# Designing an antibody Fv against a CsbD-like domain-containing protein

One helical glutamate on this CsbD-like domain-containing protein touches both chains of the starting antibody Fv, in a site rich in charged side chains. All structures and binding effects here are model predictions, not experimental findings.

Target sequence: MNWDQVEGKWKEMSGNIKAKWGDLTDQELTELDGNREALEGKIQAKYGKTKEQAKQEVDDFLNGN

Starting Fv: VH: EVQLQESGTELVKPGASVKISCKASGYTFTRYYMHWVKQRPEQGLEWIGYIYAKKGSTKYNEKFKVKATLTADQSSSTAYMQLNSLTSEDSAVYFCKRGPLAYDDIEYWGQGTTLTVSS VL: DIELTQSPSSLSASLGGKVTITCKASQDVKKELGWYQHKPGKGPRLLIHYTSRLQPGIPSRFRGSGSGRDYSFSISNLEGGDIATYYCLQDDPPYTFGGGTKLEIK

Backbone model:
């Protein structure tokens, strides 16, 4: 799966995103609105990850779907 | 370098509408959220809302939901804020701001647009 | 909407001193609170994000702390360049600013 596919069905994919990163709120997911870099930024903030770690986690999420 | 250029100072009459522009350069306009902030000397700063330039999706402070309409034009990399039914309470400096995507991103602000509503 | 009560509304302090500003939220904001510096004629400048995380280029004499509803911001070793109005910001939409604290240095 690539990010264009996740973004194109963001409302449907938000549940999977929240299951992976449970500290994200429904309000935050609505704000993200399919913006990958903004998701990575929230992962950095909420999970104490580096930019590189957040990017890798999103890459791993794409490969697992 | 990132620049946000706002439209010039506006003097308008009560009851009119105004459309303030914020032209972005130096970055990919569609990757970011454009925020708008109202500043009055005695009332401080108030967040008005944002627009996600890629999708045109918006979020508003409830206080401004009727007063303000946010739009964006991807082809010109310009965000707009229309303010309706102007009163003296709308006299303020209005800033556009490129919202950061991560905490370690630098925020960029426009120079501010001064709006004066007088009869 | 979340309300932020910022205290005090104004401060006067000496060069080299330390000041502390507080910000109380009407509900738990889960550390999603930042601090801005605003000087006349300029746009606001973000100093601290997510309670305690300094923005790039901001010196460590600026500090933030807190949790739940109660947050603090301090400036140590005050310099003349710190004369400004400081705002807390609740950083989860819809965003809310505190009422501001005007800092003067004698």
């Amino acid at each position: 799966m690539n990010w264009d596919q996740v973004e194109g069905k963001w409302k449907e994919m938000s549940g999977n995103i929240k299951a992976k990163w449970g500290d994200l709120t429904d309000q935050e997911l609505t704000e993200l609105d399919g913006n990958r870099e903004a998701l990575e930024g929230k992962i950095q903030a909420k999970y104490g990850k580096t930019k590189e770690q957040a990017k890798q986690e999103v890459d791993d999420f794409l490969n697992g779907n | 370098e990132v620049q946000l250029q706002e439209s010039g100072t506006e003097l308008v009459k009560p009851g009119a509408s105004v459309k303030i522009s914020c032209k972005a350069s130096g970055y990919t306009f569609t990757r970011y959220y454009m925020h708008w902030v109202k500043q009055r000397p005695e009332q401080g700063l108030e967040w008005i809302g944002y627009i996600y330039a890629k999708k045109g999706s918006t979020k508003y402070n409830e206080k401004f939901k009727v007063k303000a309409t946010l739009t964006a034009d991807q082809s010109s990399s310009t965000a707009y804020m229309q303010l309706n039914s102007l009163t003296s309470e709308d006299s303020a400096v209005y800033f556009c701001k490129r919202g950061p995507l991560a905490y370690d991103d630098i925020e960029y602000w426009g120079q501010g647009t001064t709006l004066t509503v007088s009869s | 909407d979340i309300e932020l009560t910022q205290s005090p509304s104004s401060l006067s302090a000496s060069l080299g001193g330390k000041v502390t500003i507080t910000c109380k939220a009407s509900q738990d904001v889960k550390k999603e609170l930042g601090w801005y510096q605003h000087k006349p004629g300029k746009g606001p400048r973000l100093l601290i994000h997510y309670t305690s995380r300094l923005q790039p280029g901001i010196p460590s004499r600026f500090r933030g702390s807190g949790s739940g509803r109660d947050y603090s911001f301090s400036i140590s070793n005050l310099e003349g360049g710190d004369i400004a109005t400081y705002y807390c910001l609740q950083d989860d939409p819809p965003y809310t600013f505190g009422g501001g604290t005007k800092l003067e240095i004698k």

Numbering is sequential along each chain. Each trial modifies the parent, the best design so far.

## Trial 1: heavy-chain Y33I/K55N/S57I

Y33 hydrogen-bonds to the backbone of target E31 and L32, K55 pairs with target D33, and S57 hydrogen-bonds to that aspartate. What do these substitutions do to binding?

Prediction: Greatly reduced binding. No reliable pose emerges, perhaps because several polar anchors disappear together.

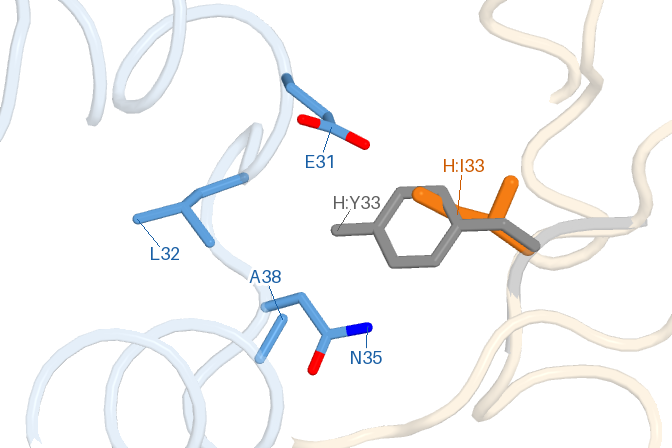
Heavy-chain Y33I overlaid on the parent's pose, with the old side chain gray, the new orange, and target E31, L32, N35 and A38 blue. Only one of the repeated predictions is pictured each time, with dashes for its possible hydrogen bonds; the discussion ignores those that don't recur across predictions.

## Trial 2: heavy-chain R31S/Y33I/Y52N

R31 forms a salt bridge with target E37, while both tyrosines rest against target N35. Does replacing them compromise binding?

Prediction: Yes, severely. The Fv cannot be placed confidently. Losing a charge pair and two rings probably leaves too little grip.

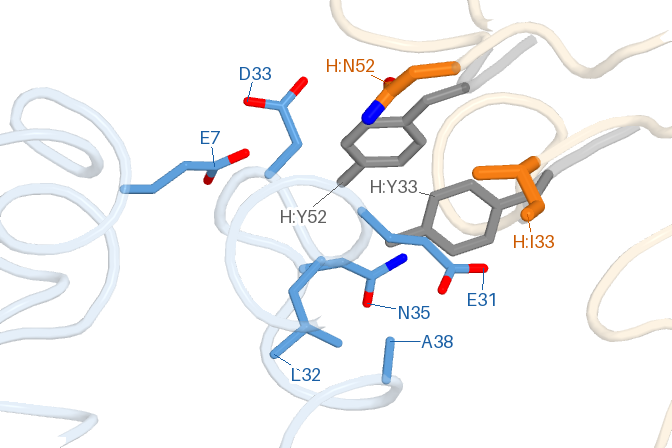
Heavy-chain Y33I/Y52N overlaid on the parent's pose near target E31, D33 and N35.

## Trial 3: heavy-chain K55Q, light-chain E32S/P93L

K55 touches target E7 and D33, E32 pairs with target K42 and K46, and P93 contacts target Q27 and E31. Would this variant bind more poorly?

Prediction: Yes, more poorly. Q55 hydrogen-bonds to target E7, L93 touches only E31, and S32 makes no lasting contact. The lost salt bridges may be responsible.

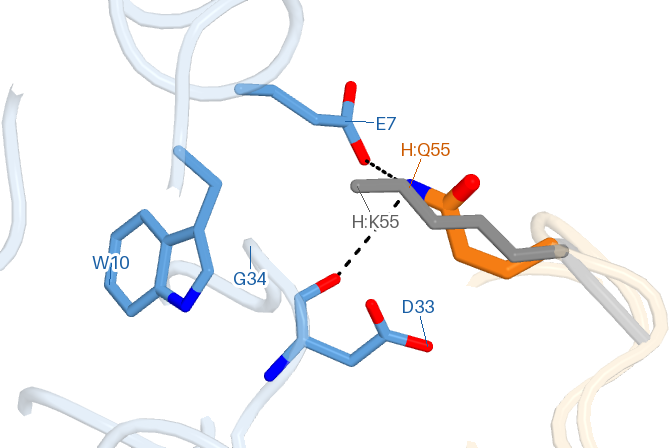
Heavy-chain K55Q beside target E7 and D33.

## Trial 4: heavy-chain K54L/L101P/D105E

K54 and D105 form salt bridges with target E7 and K51 respectively, and L101 lies against target E37 and A38. How does binding respond?

Prediction: It falls sharply, leaving no dependable pose. Leucine cannot supply K54's charge, and proline may distort CDR-H3.

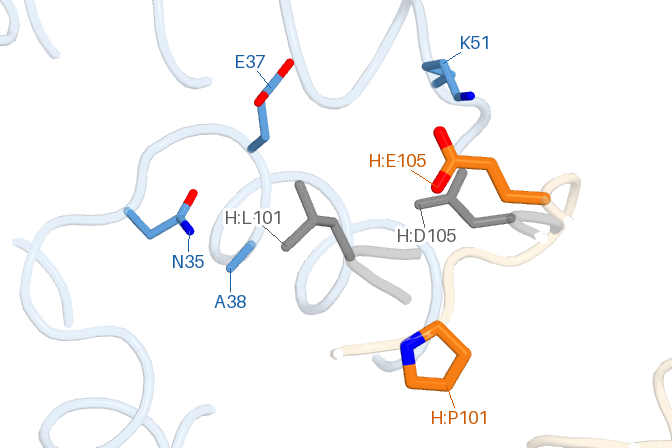
Heavy-chain L101P/D105E overlaid on the parent's pose near target E37, A38 and K51.

## Trial 5: heavy-chain Y33I/L101T, light-chain P93L

Y33 and L101 flank target A38, while P93 touches target Q27 and E31. Do these substitutions weaken binding?

Prediction: Yes, greatly. The complex is uncertain, possibly because the shorter heavy-chain residues leave a gap around target A38.

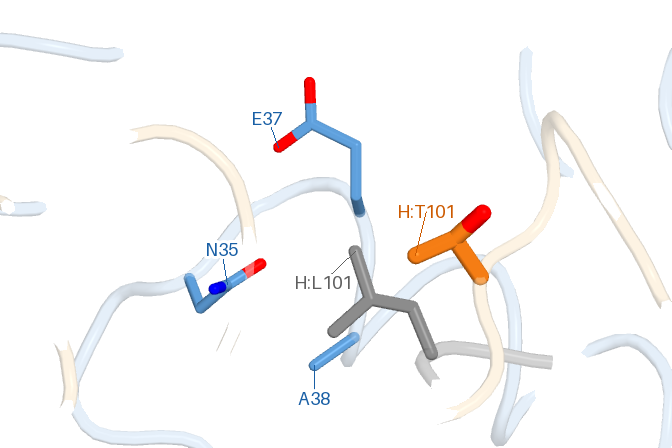
Heavy-chain L101T with target N35, E37 and A38.

## Trial 6: heavy-chain Y33H

Besides its backbone hydrogen bonds, Y33 covers target N35 and A38. Suppose histidine stood here: would the Fv be a poorer binder?

Prediction: Yes, much poorer, with no trustworthy pose. This parent apparently depends on tyrosine's reach or bulk, which the smaller ring lacks.

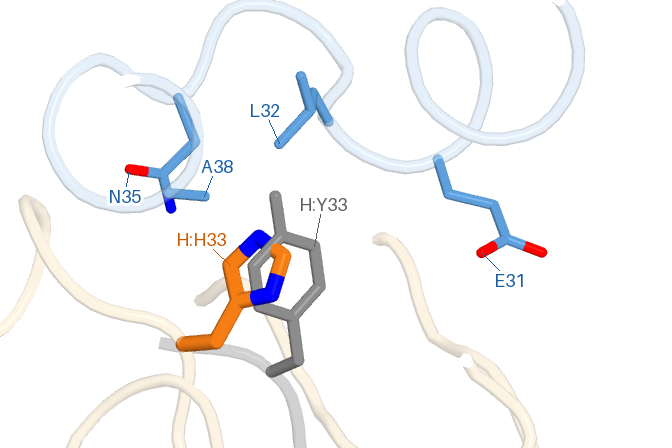
Heavy-chain Y33H with target E31, L32, N35 and A38.

## Trial 7: heavy-chain K55Q/P100I/Y103P

K55 pairs with target D33, whereas P100 and Y103 make no persistent target contact. What is the consequence for binding?

Prediction: Greatly enhanced binding, making this the parent. P103 settles against target G41, Q44 and A45, Q55 hydrogen-bonds to target E7, and I100 stays out of contact. A compact, rigid proline plausibly suits this helix face of small residues, though no trial isolates its contribution.

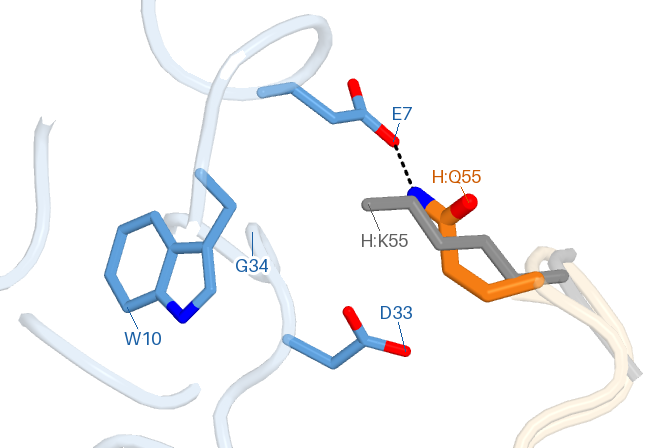
Heavy-chain K55Q beside target E7 and D33.

## Trial 8: heavy-chain H35D/P103L, light-chain P93H

H35 grazes target E31, P103 covers target G41, Q44 and A45, and P93 touches target Q27 and E31. Is binding compromised?

Prediction: Yes, heavily. H93 hydrogen-bonds to target E31, but heavy-chain Y33 and Y50 lose their packing there, and light-chain Y95 its hydrogen bond. L103 misses target G41. D35 makes no stable contact and may bring unwelcome negative charge near the glutamate.

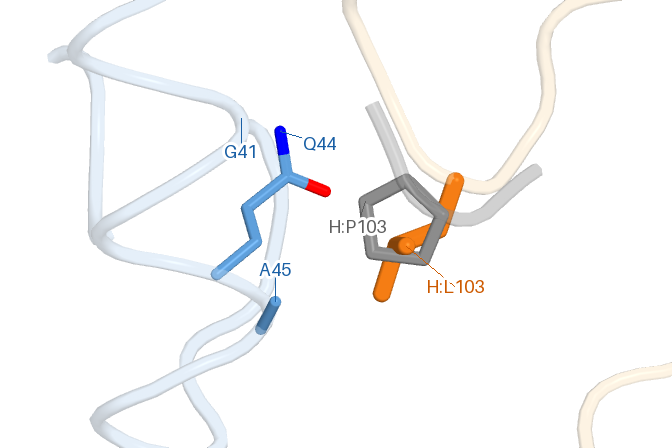
Heavy-chain P103L with target G41, Q44 and A45.

## Trial 9: heavy-chain L101T/P103Y, light-chain E32S

L101 and P103 line the target helix from E37 to A45, and E32 pairs with target K46. Would this Fv bind less well?

Prediction: Yes, far less well. No convincing pose remains, probably because the helix's packing partners and its salt bridge to E32 are disturbed together.

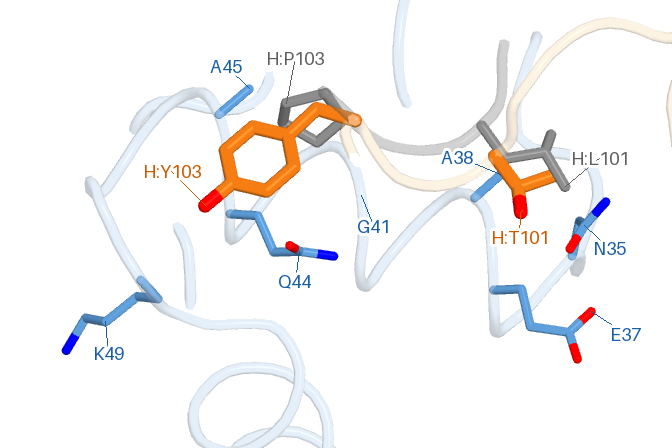
Heavy-chain L101T/P103Y along target E37, A38, G41, Q44 and A45.

## Trial 10: heavy-chain Y33S/S57K/L101T

Y33 bonds to the backbone of target E31 and L32, S57 bonds to target D33, and L101 touches target E37 and A38. What happens to binding?

Prediction: It drops steeply, and placement becomes unreliable. Lysine could in principle pair with target D33, but shrinking two packing residues likely costs more.

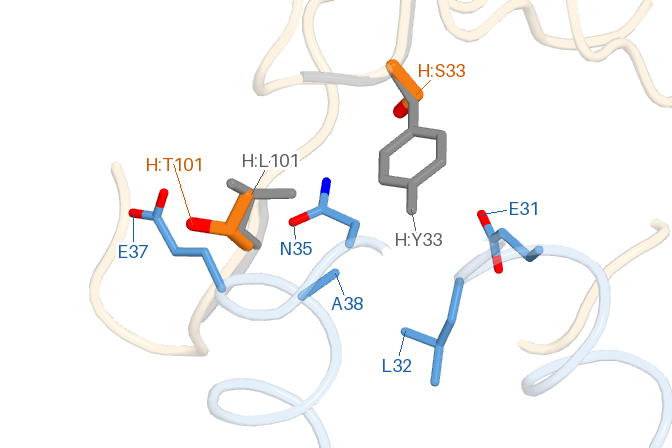
Heavy-chain Y33S/L101T overlaid on the parent's pose near target E31, E37 and A38.

## Trial 11: heavy-chain Y33R/Y52Q, light-chain D91V

Both tyrosines touch target N35, Y52 with a hydrogen bond, and D91 brushes target K42. Does this combination impair binding?

Prediction: Yes, badly, with no credible pose. Flexible side chains may be poor replacements for the rings, even though arginine complements the nearby acids.

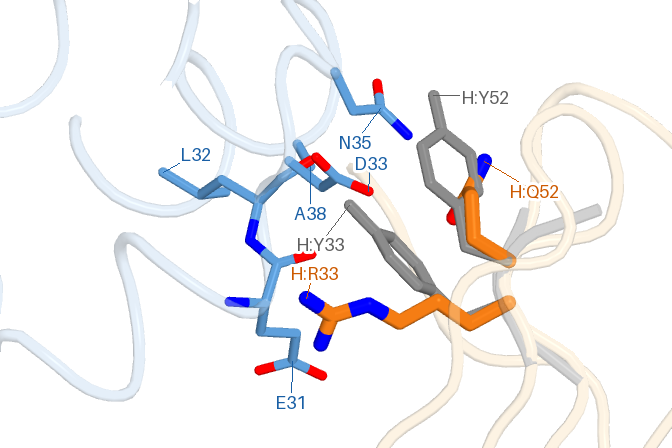
Heavy-chain Y33R/Y52Q overlaid on the parent's pose near target E31, D33 and N35.

## Trial 12: heavy-chain Y33F, light-chain Y50F/D91K

Y33 bonds to the backbone of target E31 and L32, Y50 rests on target A45 and K46, and D91 skims target K42. Would this be a poorer binder?

Prediction: Yes, a poorer one. The pose shifts: F33 meets target G15, K18 and A19, F50 meets Q27, and K91 pairs with D26. Removing hydroxyls and reversing a charge may destabilise the original placement.

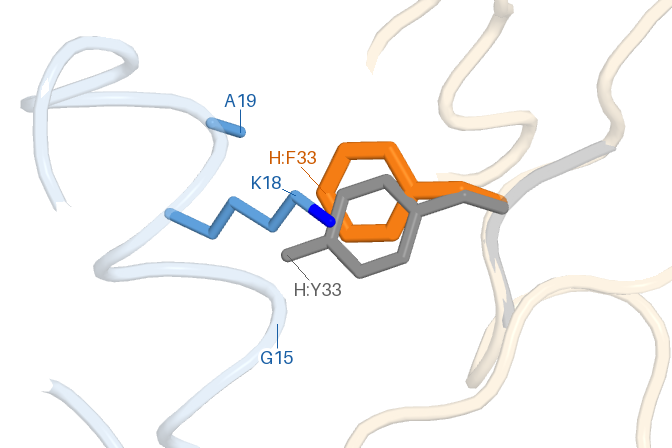
Heavy-chain Y33F near target G15, K18 and A19, with the parent overlaid on the new pose.

## Trial 13: light-chain D91E

D91 makes only marginal contact with target K42. What does a longer acid do to binding?

Prediction: Enhanced binding, so E91 joins the parent. Its contact with target K42 remains marginal, and the contacts do not explain the gain.

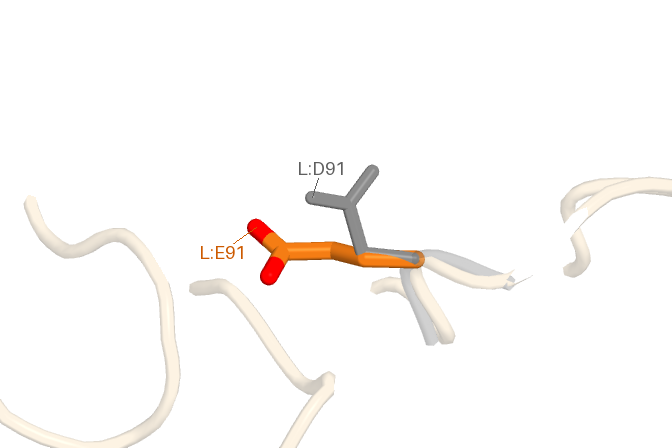
Light-chain D91E, with no target residue close enough to draw.

## Trial 14: heavy-chain Y33H/A102G, light-chain P93L

Y33 engages target E31, L32 and N35, A102 grazes target G41 and Q44, and P93 touches target Q27 and E31. Is binding compromised?

Prediction: No, it improves, and all three substitutions carry forward. H33 packs against target E31 and bonds to its backbone, L93 touches Q27, and G102 brushes G41. Heavy-chain Y52 gains a hydrogen bond to target N35, and light-chain Y95 gains packing against E31. Y33H alone hurt in trial 6, so the intervening or accompanying substitutions presumably accommodate it.

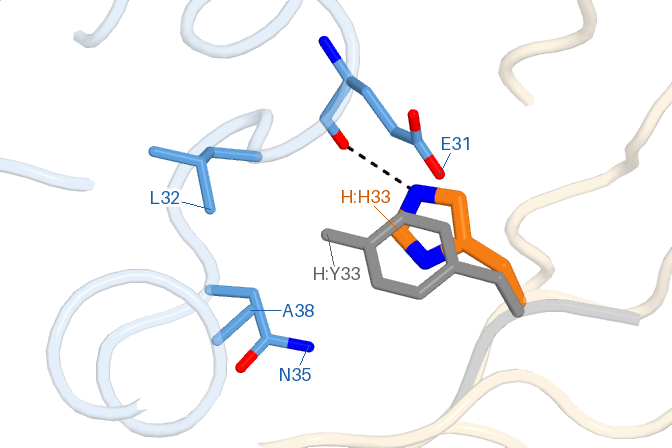
Heavy-chain Y33H with target E31, L32, N35 and A38.

## Trial 15: light-chain L93F

L93 leans on target Q27. Suppose phenylalanine took its place: would binding be poorer?

Prediction: Yes, poorer. F93 still touches target Q27 and light-chain E32 gains a salt bridge to K42, but neighbouring D92 loses its contacts with target T25 and E28. The larger ring may displace the loop.

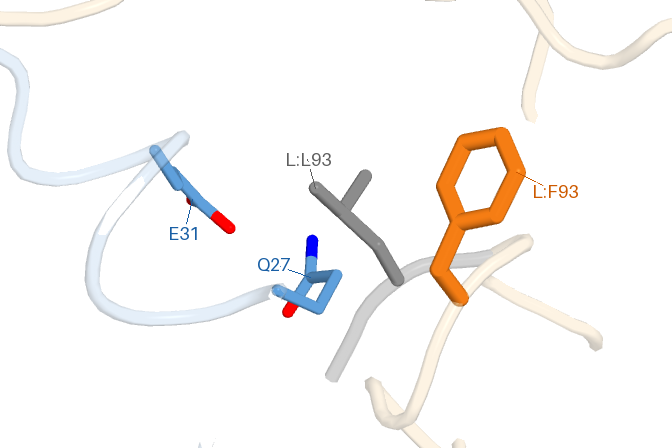
Light-chain L93F beside target Q27 and E31.

## Trial 16: heavy-chain Y50W, light-chain D92Y/L93Q

Y50 touches target E31, D92 hydrogen-bonds to target T25 near the like-charged E28, and L93 touches target Q27. How does binding change?

Prediction: Greatly reduced binding. W50 and Q93 keep their partners, but Y92 merely rests on target T25, and heavy-chain P103 leaves target G41. Added bulk and the lost hydrogen bond may outweigh relief from charge repulsion.

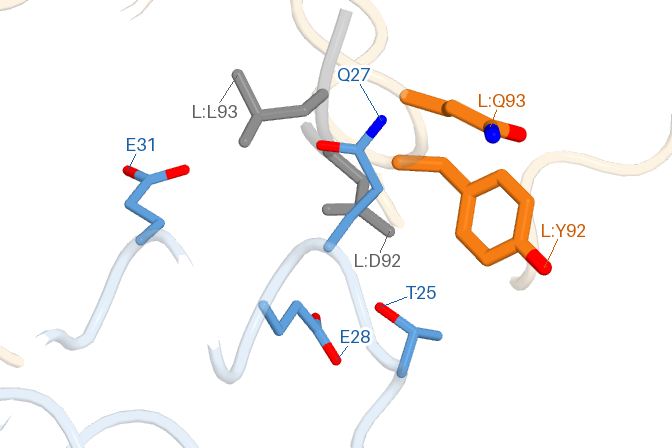
Light-chain D92Y/L93Q with target T25, Q27, E28 and E31.

## The resulting design

The best design comes from trial 14 and carries heavy-chain Y33H/K55Q/P100I/A102G/Y103P and light-chain D91E/P93L. It is predicted to bind far better than the starting Fv, with a confidently modelled interface.

Final Fv: VH: EVQLQESGTELVKPGASVKISCKASGYTFTRYHMHWVKQRPEQGLEWIGYIYAKQGSTKYNEKFKVKATLTADQSSSTAYMQLNSLTSEDSAVYFCKRGILGPDDIEYWGQGTTLTVSS VL: DIELTQSPSSLSASLGGKVTITCKASQDVKKELGWYQHKPGKGPRLLIHYTSRLQPGIPSRFRGSGSGRDYSFSISNLEGGDIATYYCLQEDLPYTFGGGTKLEIK

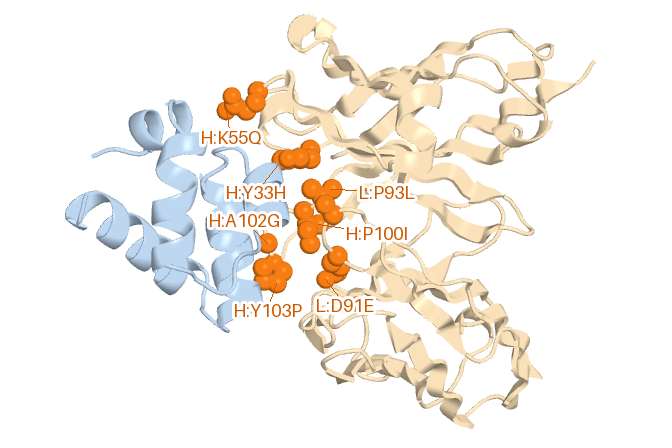
The final complex, with the target pale blue, the Fv pale orange and substituted side chains as orange spheres.

## What this target wants

The predictions favor polar rings around target E31: heavy-chain Y50, light-chain Y95, and a hydrogen-bonding ring at heavy-chain 33, where histidine succeeds only in the later background. Target E7, D33, N35 and E37 suit the hydrogen bonds and positive charges of heavy-chain R31, Y52, K54, Q55 and S57.

Along the target helix from E37 to K46, they favor compact nonpolar packing from heavy-chain L101 and P103, with light-chain Y50 against target A45 and K46 and light-chain E32 pairing with that lysine. In light-chain CDR-L3, they favor E91, D92 bonded to target T25, and leucine over phenylalanine at 93.

They disfavor removing the ring or its polar group at heavy-chain 33, replacing heavy-chain L101, neutralising light-chain E32, and adding bulk at light-chain 92 or heavy-chain 103. These warnings rest on combined substitutions, so each individual effect remains uncertain.